Interviewer: The binder covers a mostly helical surface on a CsbD-like domain-containing protein from Rhodoferax sp. TH121. The target sequence is: MKDAARYWALVESNWKQLAGQAKAQWGKFTDEELTAIAGRREQFMGKLQEHYALSTLEVERQMAQWARKASEPWFKKPPEKDTPS

The starting nanobody is: QVQLQESGGGLVQAGGSLRLSCAASGSISSFNWVGWYRQAPGKQRELVAHSNRGLRPVYADSVKGRFTISRDNAKNTVYLQMNSLKPEDTAVYYCNADRMDDNLNPYDYWGQGTQVTVSS

Predicted starting complex, target first:
Amino acid sequence: MKDAARYWALVESNWKQLAGQAKAQWGKFTDEELTAIAGRREQFMGKLQEHYALSTLEVERQMAQWARKASEPWFKKPPEKDTPS
Amino acid sequence: QVQLQESGGGLVQAGGSLRLSCAASGSISSFNWVGWYRQAPGKQRELVAHSNRGLRPVYADSVKGRFTISRDNAKNTVYLQMNSLKPEDTAVYYCNADRMDDNLNPYDYWGQGTQVTVSS
């Protein structure tokens, strides 16, 4: 439980890099919703429940698992290679 | 407790196809996350594809349309079908399976990797 909350704090701090991946996973979100959520756990959870009609336990499990994976350095898209020329 | 073993890697010409398999020593139906990662020499490991139970699969932009992740719970196996392979796909490919229990404790398992080499 404490580790799950720590991982979501990292998601919030990196929301600009992660919102697109969240949209890819949970396709019912709009870009406008994701921008308004701004990575805040409670707001994301509320929209998940609204869009997917999930129980609180299932929403918490999905969020915690995704946040743990999304906090790993290799989860984020690597920087695109710059062409020197 | 759960052991993952990748197979199906090898040398293939550009434009070819390979199917990677990841056999689990236990039931994979309880894993929320199954995924494939890859690491080329001198590069950071990257997520290639993942499947969360009940949600649609997600792919890296570089493989979208070419790779397909799937799982067969009866065989306790995760697959990565790789079509239209490019030399840039050359890497060691790792299977990952991850779940959370009802108390939100994570259980995370990795295979040892299988080499994929795509020649031009």
């Amino acid at each position: 439980m404490k580790d799950a909350a720590r991982y979501w704090a990292l998601v919030e701090s990196n929301w600009k890099q992660l919102a697109g991946q969240a949209k890819a996973q949970w396709g019912k979100f709009t870009d406008e919703e994701l921008t308004a959520i701004a990575g805040r756990r409670e707001q994301f959870m509320g929209k998940l429940q609204e869009h997917y009609a999930l129980s609180t336990l299932e929403v918490e499990r999905q969020m915690a698992q995704w946040a743990r994976k999304a906090s790993e350095p290799w989860f984020k898209k690597p920087p695109e290679k710059d062409t020197p020329s | 407790q759960v052991q993952l073993q990748e197979s199906g890697g090898g040398l293939v010409q550009a434009g070819g196809s390979l199917r990677l398999s990841c056999a689990a020593s236990g039931s994979i139906s309880s894993f929320n996350w199954v995924g494939w990662y890859r690491q080329a020499p001198g590069k950071q490991r990257e997520l290639v594809a993942h499947s969360n139970r009940g949600l649609r699969p997600v792919y890296a932009d570089s493989v979208k349309g070419r790779f397909t992740i799937s799982r067969d719970n009866a065989k306790n196996t995760v697959y990565l079908q790789m079509n239209s392979l490019k030399p840039e796909d050359t890497a060691v490919y790792y299977c990952n399976a991850d779940r959370m229990d009802d108390n939100l404790n994570p259980y995370d398992y990795w295979g040892q990797g299988t080499q994929v080499t795509v020649s031009s």

Numbering is sequential along each chain, not an antibody scheme. What is that surface like?

Designer: It includes Gln25 and Trp26, and a helix bearing Arg61, Gln65, Arg68 and Lys69. All structures and binding effects here come from prediction, not laboratory tests. Each mutant is compared with the parent sequence, meaning the best design so far.

Interviewer: Take proline in place of the binder's Arg56, in CDR2. The arginine hydrogen-bonds to the backbone of target Ala24. Is this mutant predicted to bind worse?

Designer: No, better, and it becomes the parent sequence. Pro56 makes a backbone hydrogen bond to target Gln25, and binder Asp108 gains a salt bridge with target Arg68. Proline may steady the loop, and it removes positive charge near a basic surface.

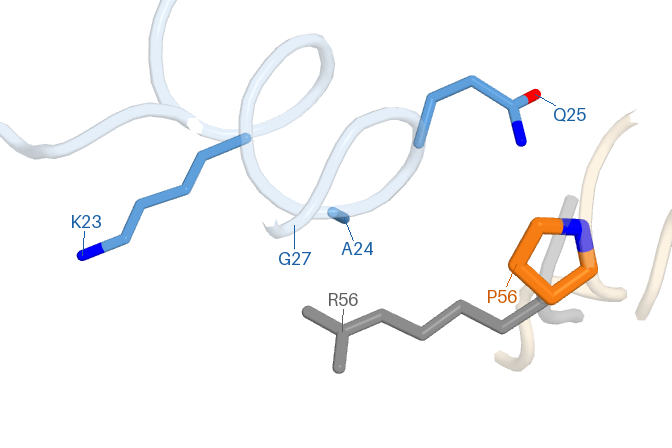
Proline in place of Arg56 near target Ala24 and Gln25, with the old side chain gray, the new one orange and target residues blue. Only one of the repeated predictions is pictured each time, with dashes for its possible hydrogen bonds; some don't hold up in repeat predictions, and the text doesn't count them.

Interviewer: Now tryptophan in place of Asn52 and isoleucine in place of Val58, both in CDR2. Asn52 grazes target Gln25, Gln62, Gln65 and Trp66, while Val58 rests against Ala24 and Gln25. Do these swaps compromise predicted recognition?

Designer: Yes, severely. No reliable binding pose emerges. Both add bulk, but I can't tell which is responsible.

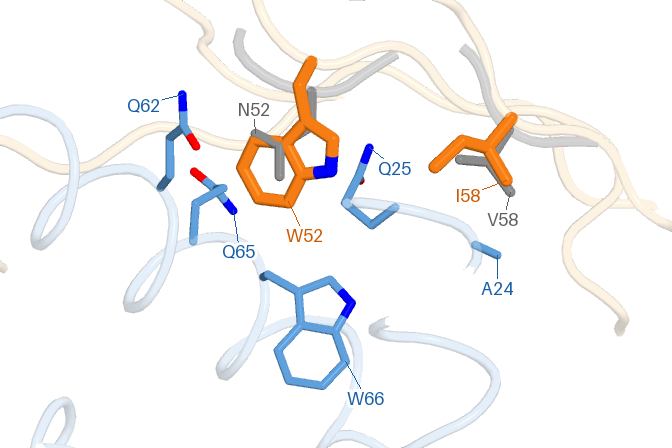
Tryptophan at 52 and isoleucine at 58, with target Ala24, Gln25, Gln62, Gln65 and Trp66.

Interviewer: In CDR3, Asp108 forms salt bridges with target Arg68 and Lys69, close to Glu72. True or false: with glycine in place of Asp108, predicted binding weakens.

Designer: True, greatly, and the binder's placement becomes uncertain. Pairing with those positive charges probably outweighs any repulsion from Glu72.

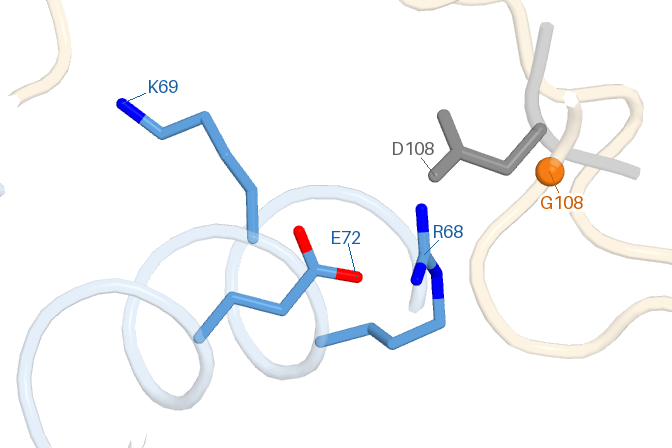
Glycine in place of Asp108, with target Arg68, Lys69 and Glu72.

Interviewer: Consider tyrosine in place of that same Asp108, with arginine in place of Leu55, a CDR2 residue lying against target Gln25, Trp26 and Gln62. Is this mutant expected to bind worse?

Designer: Yes, far worse, with no dependable pose. Losing the acid could suffice, as glycine suggests, so the arginine's share is unknown.

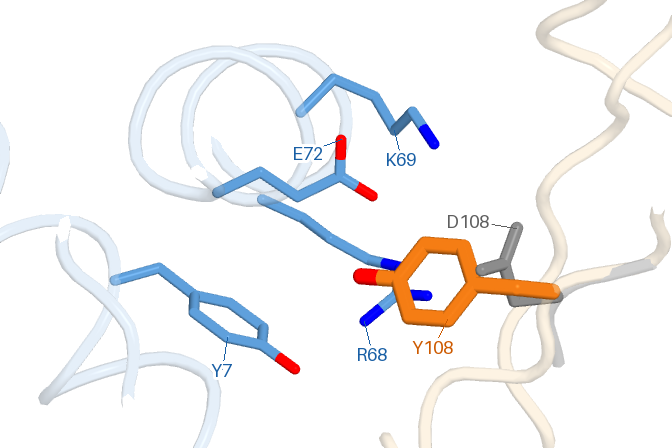
Tyrosine in place of Asp108, with target Arg68, Lys69 and Glu72.

Interviewer: Next, glutamine in place of the lightly touching Asn52, and tyrosine in place of Asp102, a CDR3 residue that just brushes target Arg61. Does modelled recognition suffer?

Designer: No, it improves, and both swaps carry forward. Gln52 packs against target Gln65, perhaps thanks to its longer reach, while Tyr102 finds no lasting contact. Neither can take sole credit.

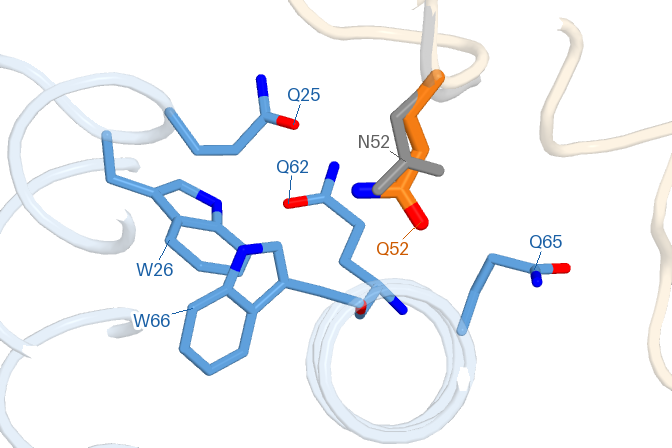
Glutamine in place of Asn52, with target Gln25, Trp26, Gln62, Gln65 and Trp66.

Interviewer: Asn32, in CDR1, hydrogen-bonds to target Arg61 and touches Gln65. True or false: aspartate in place of Asn32 lowers predicted affinity.

Designer: False; it rises, and this is the new parent sequence. Asp32 forms a salt bridge with Arg61 and still touches Gln65. Adding a complementary charge with little change in shape likely explains the gain.

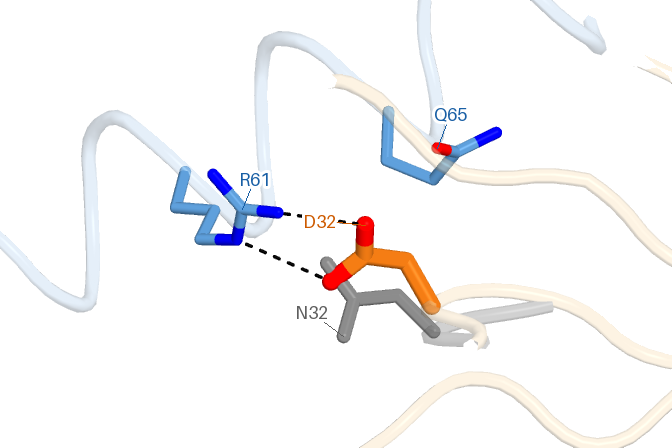
Aspartate in place of Asn32, with target Arg61 and Gln65.

Interviewer: Try tryptophan in place of Gln52 and alanine in place of Pro106. Gln52 now hydrogen-bonds to the backbone of target Gln62 and touches Gln65 and Trp66. Pro106, in CDR3, leans on target Arg68. Is this mutant predicted to bind worse?

Designer: Yes, worse, so the parent sequence stays. Trp52 spreads across target Gln25, Trp26, Gln62, Gln65 and Trp66, and Ala106 still meets Arg68. But the binder shifts, and its Asp32 and Trp33 lose packing against Gln65. Losing proline's rigidity may be the cost, though the swaps aren't separated.

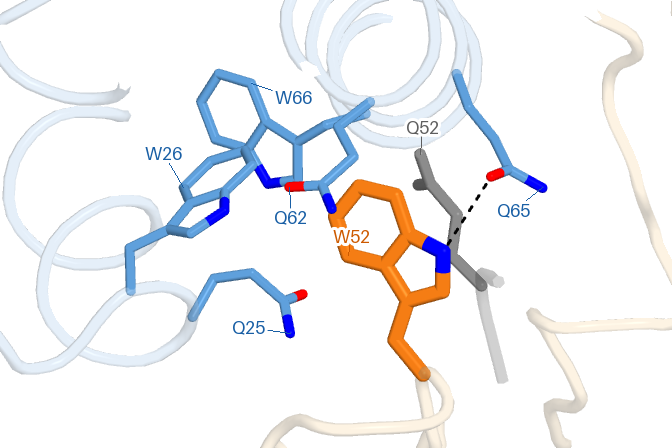
Tryptophan in place of Gln52, with target Gln25, Trp26, Gln62, Gln65 and Trp66.

Interviewer: Met100, in CDR3, lies along target Ala64, Gln65 and Arg68, and its backbone hydrogen-bonds to Arg61. Does glycine in place of Met100 compromise computed recognition?

Designer: Yes, badly. The prediction settles on no clear pose. Glycine leaves no side chain to cover the helix and probably loosens the loop.

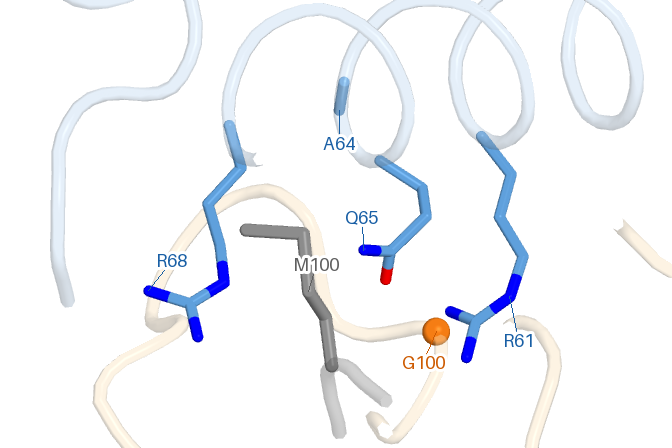
Glycine in place of Met100, with target Arg61, Ala64, Gln65 and Arg68.

Interviewer: Now phenylalanine in place of Leu55, which touches target Gln25, Trp26 and Gln62, and lysine in place of Arg99, a CDR3 residue skimming Gln65. True or false: predicted binding weakens.

Designer: True, by a lot. Phe55 trades Gln25 for the target's Tyr52, and Lys99 makes only glancing contact. The binder moves, and its Trp33 and Tyr37 lose packing. The larger ring may force that move, but lysine could contribute.

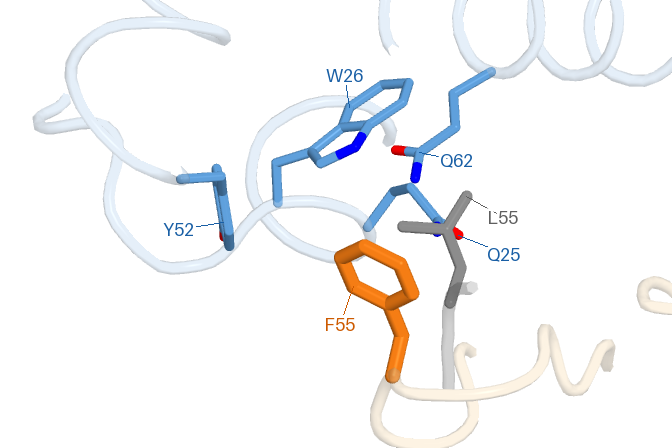
Phenylalanine in place of Leu55, with target Gln25, Trp26, Tyr52 and Gln62.

Interviewer: What about tryptophan in place of Gln52, with threonine in place of Pro57 in CDR2? Gln52 contacts target Gln62, Gln65 and Trp66, while Pro57 has no regular partner. Is this mutant expected to bind worse?

Designer: No, better, and both swaps join the parent sequence. Trp52 covers the same broad patch as before and hydrogen-bonds to Gln65. The pose shifts, bringing binder Tyr102 against target Leu57. Thr57 makes no lasting contact, but may let the loop accommodate the ring. Tryptophan's value apparently depends on the swaps accompanying it.

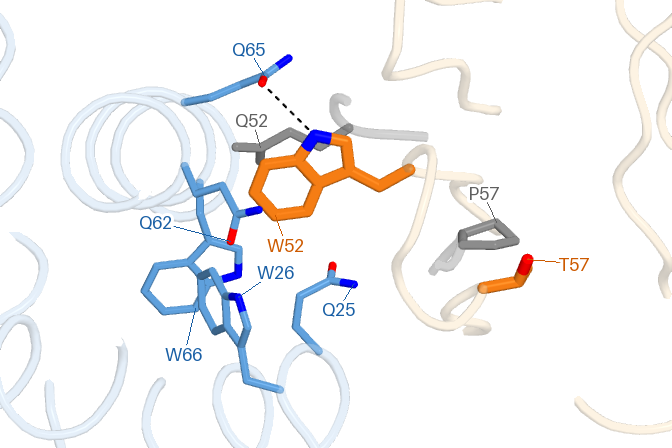
Tryptophan at 52 and threonine at 57, with target Gln25, Trp26, Gln62, Gln65 and Trp66.

Interviewer: Asp98, in CDR3, forms salt bridges with target Arg68 and Lys69, and Pro106 rests on Arg68. Do glutamine in place of Asp98 and isoleucine in place of Pro106 compromise predicted recognition?

Designer: Yes, heavily. Gln98 hydrogen-bonds to target Gln65 instead, and Ile106 stays on Arg68. The binder shifts, and its Tyr102 loses target Leu57, Glu58 and Arg61. The missing charge is a likely cause, though either swap could matter.

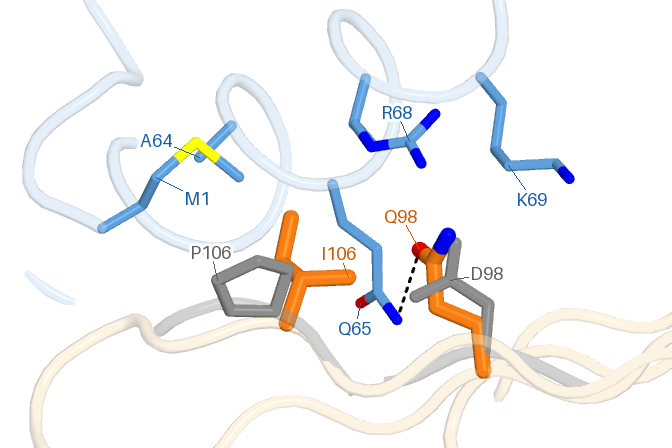
Glutamine at 98 and isoleucine at 106, with target Gln65, Arg68 and Lys69.

Interviewer: Val58 sits against target Gln25. True or false: aspartate in place of Val58 weakens modelled binding.

Designer: True, sharply, and no trustworthy pose remains. A charge probably fits poorly in this small packing site, where Gln25 offers no opposite charge.

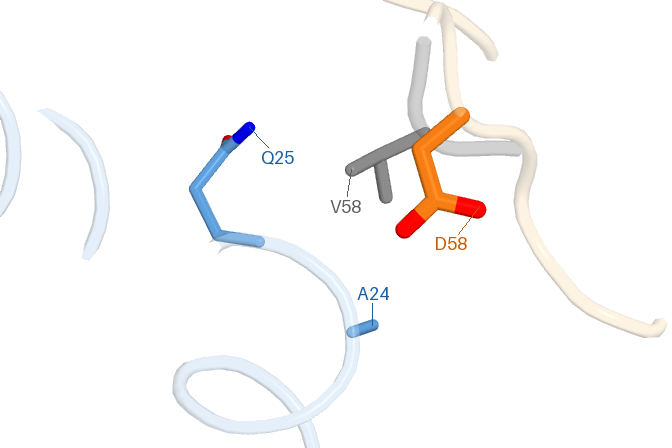
Aspartate in place of Val58, with target Ala24 and Gln25.

Interviewer: Asp32 pairs with target Arg61 and hydrogen-bonds to Gln65. With tyrosine in place of Asp32, is the mutant predicted to bind worse?

Designer: Yes, far worse. Tyrosine lies against Arg61 but cannot form a salt bridge. The pose changes, and binder Pro56 and Val58 lose target Gln25. The position seems to favor a small acid.

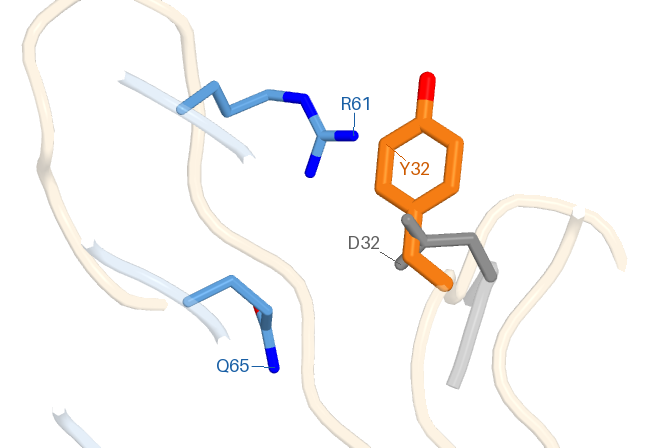
Tyrosine in place of Asp32, with target Arg61 and Gln65.

Interviewer: Take asparagine in place of Asp98, the partner of target Arg68 and Lys69. Does that compromise computed recognition?

Designer: Yes, drastically, leaving no convincing pose. Asparagine is nearly the same size, so charge appears to be what counts, which also fits the glutamine mutant.

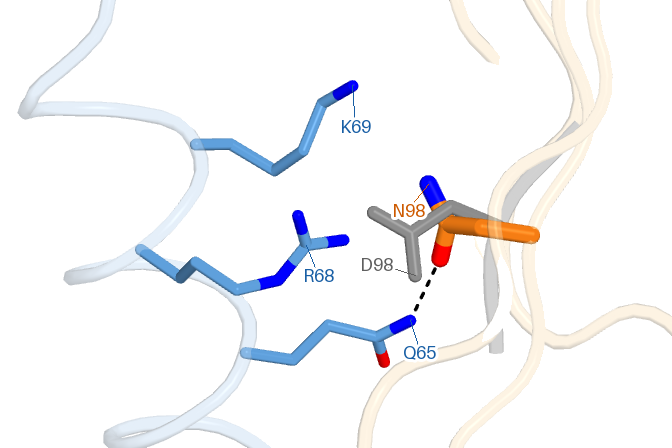
Asparagine in place of Asp98, with target Gln65, Arg68 and Lys69.

Interviewer: Now lysine in place of Trp52 and glutamine in place of Val58. Trp52 spans target Gln25, Trp26, Gln62, Gln65 and Trp66, and Val58 meets Gln25. True or false: predicted affinity falls.

Designer: True, steeply, and the binder finds no definite placement. Both swaps replace hydrophobic side chains with flexible, polar ones, which plausibly undoes CDR2's packing. Their shares are unknown.

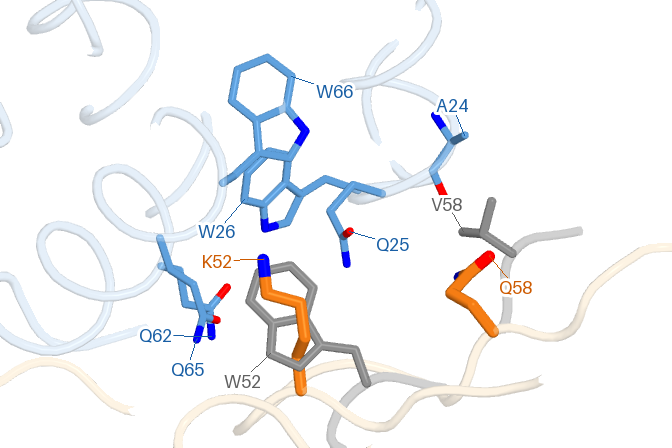
Lysine at 52 and glutamine at 58, with target Gln25, Trp26, Gln62, Gln65 and Trp66.

Interviewer: Consider leucine in place of Pro106, which rests on target Arg68. Is this mutant expected to bind worse?

Designer: Yes, much worse. Leucine still touches Arg68, but binder Asp98 loses its salt bridge to that residue. Proline may hold CDR3 in shape for charge pairing, which would fit the alanine and isoleucine mutants too.

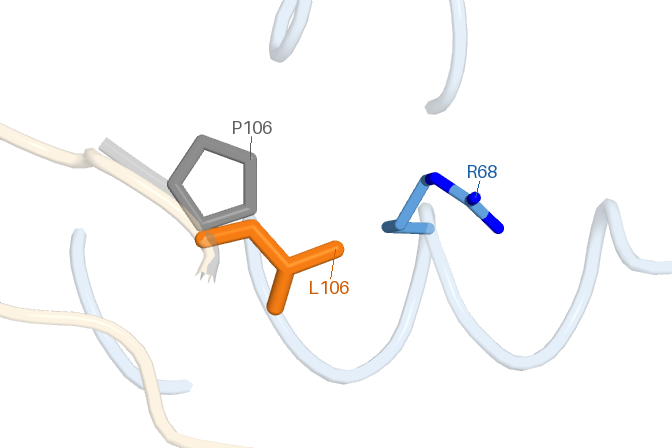
Leucine in place of Pro106, with target Arg68.

Interviewer: Leu104, in CDR3, nestles against target Met1, Arg61 and Ala64, while Asp108 pairs with Arg68 and Lys69. Do tryptophan in place of Leu104 and tyrosine in place of Asp108 compromise predicted recognition?

Designer: Yes, severely, with no reliable pose. Losing Asp108 could explain it alone, so this says little about the tryptophan.

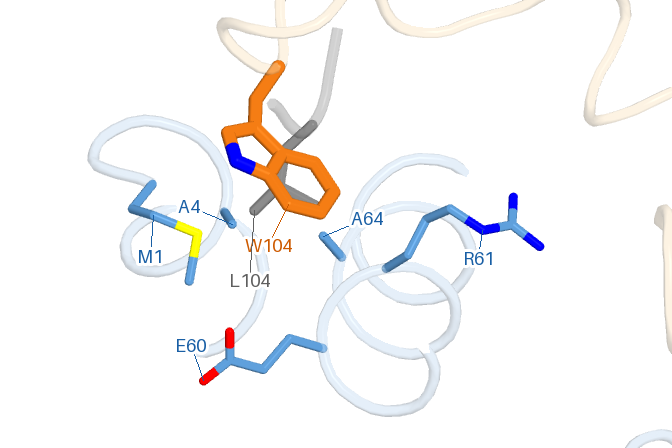
Tryptophan in place of Leu104, with target Met1, Arg61 and Ala64.

Interviewer: Take isoleucine in place of that same Leu104, and serine in place of Asp101, a CDR3 residue only grazing target Arg61. True or false: modelled binding weakens.

Designer: True, greatly, and the pose is uncertain. The contacts don't explain so large a drop. Isoleucine's branching or the lost negative charge could be responsible.

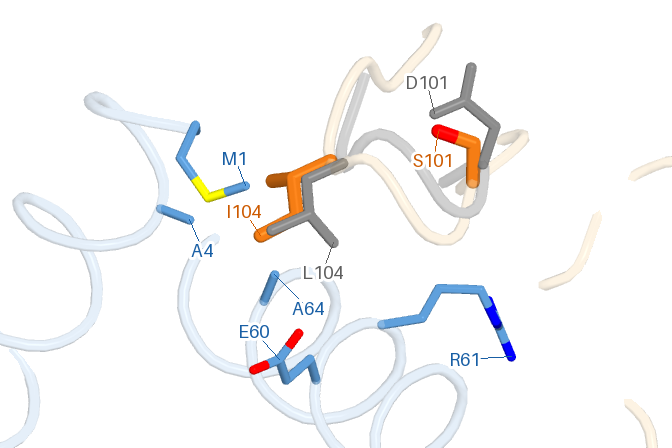
Isoleucine at 104 and serine at 101, with target Met1, Arg61 and Ala64.

Interviewer: Which design is best overall?

Designer: The one carrying Asp32, Trp52, Pro56, Thr57 and Tyr102. It has a confidently modelled interface and is predicted to bind far better than the start. Its sequence is: QVQLQESGGGLVQAGGSLRLSCAASGSISSFDWVGWYRQAPGKQRELVAHSWRGLPTVYADSVKGRFTISRDNAKNTVYLQMNSLKPEDTAVYYCNADRMDYNLNPYDYWGQGTQVTVSS

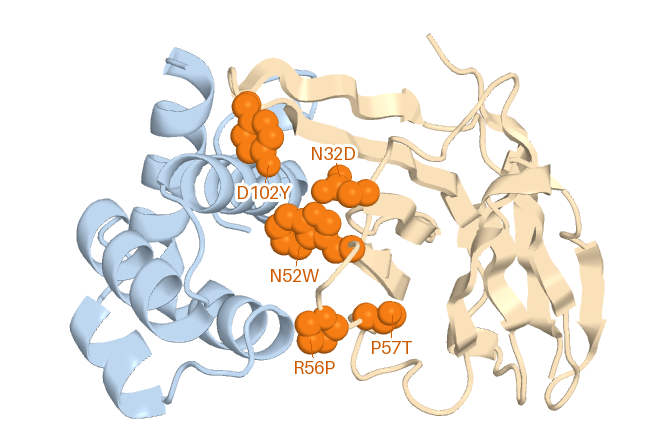
The final complex, with the target pale blue, the binder pale orange and side chains that differ from the start as orange spheres.

Interviewer: What does this target want from a binder?

Designer: The predictions favor acids facing its basic helix: Asp32 for target Arg61, and Asp98 and Asp108 for target Arg68 and Lys69. They also favor Met100 lying along that helix and Pro106 against Arg68, probably shaping CDR3. Leu104 and Tyr102 extend the packing, though neither has been changed alone.

In CDR2, they favor Pro56 and a small hydrophobic Val58 against target Gln25. Trp52 fills the neighboring patch of glutamines and tryptophans, but is favored only in the mutant that also brings Thr57.

They argue against neutralizing those key acids, stripping the side chain from 100, replacing Pro106 or putting an acid at 58. Extra contacts alone aren't enough, since several mutants gain some and are still predicted to bind worse.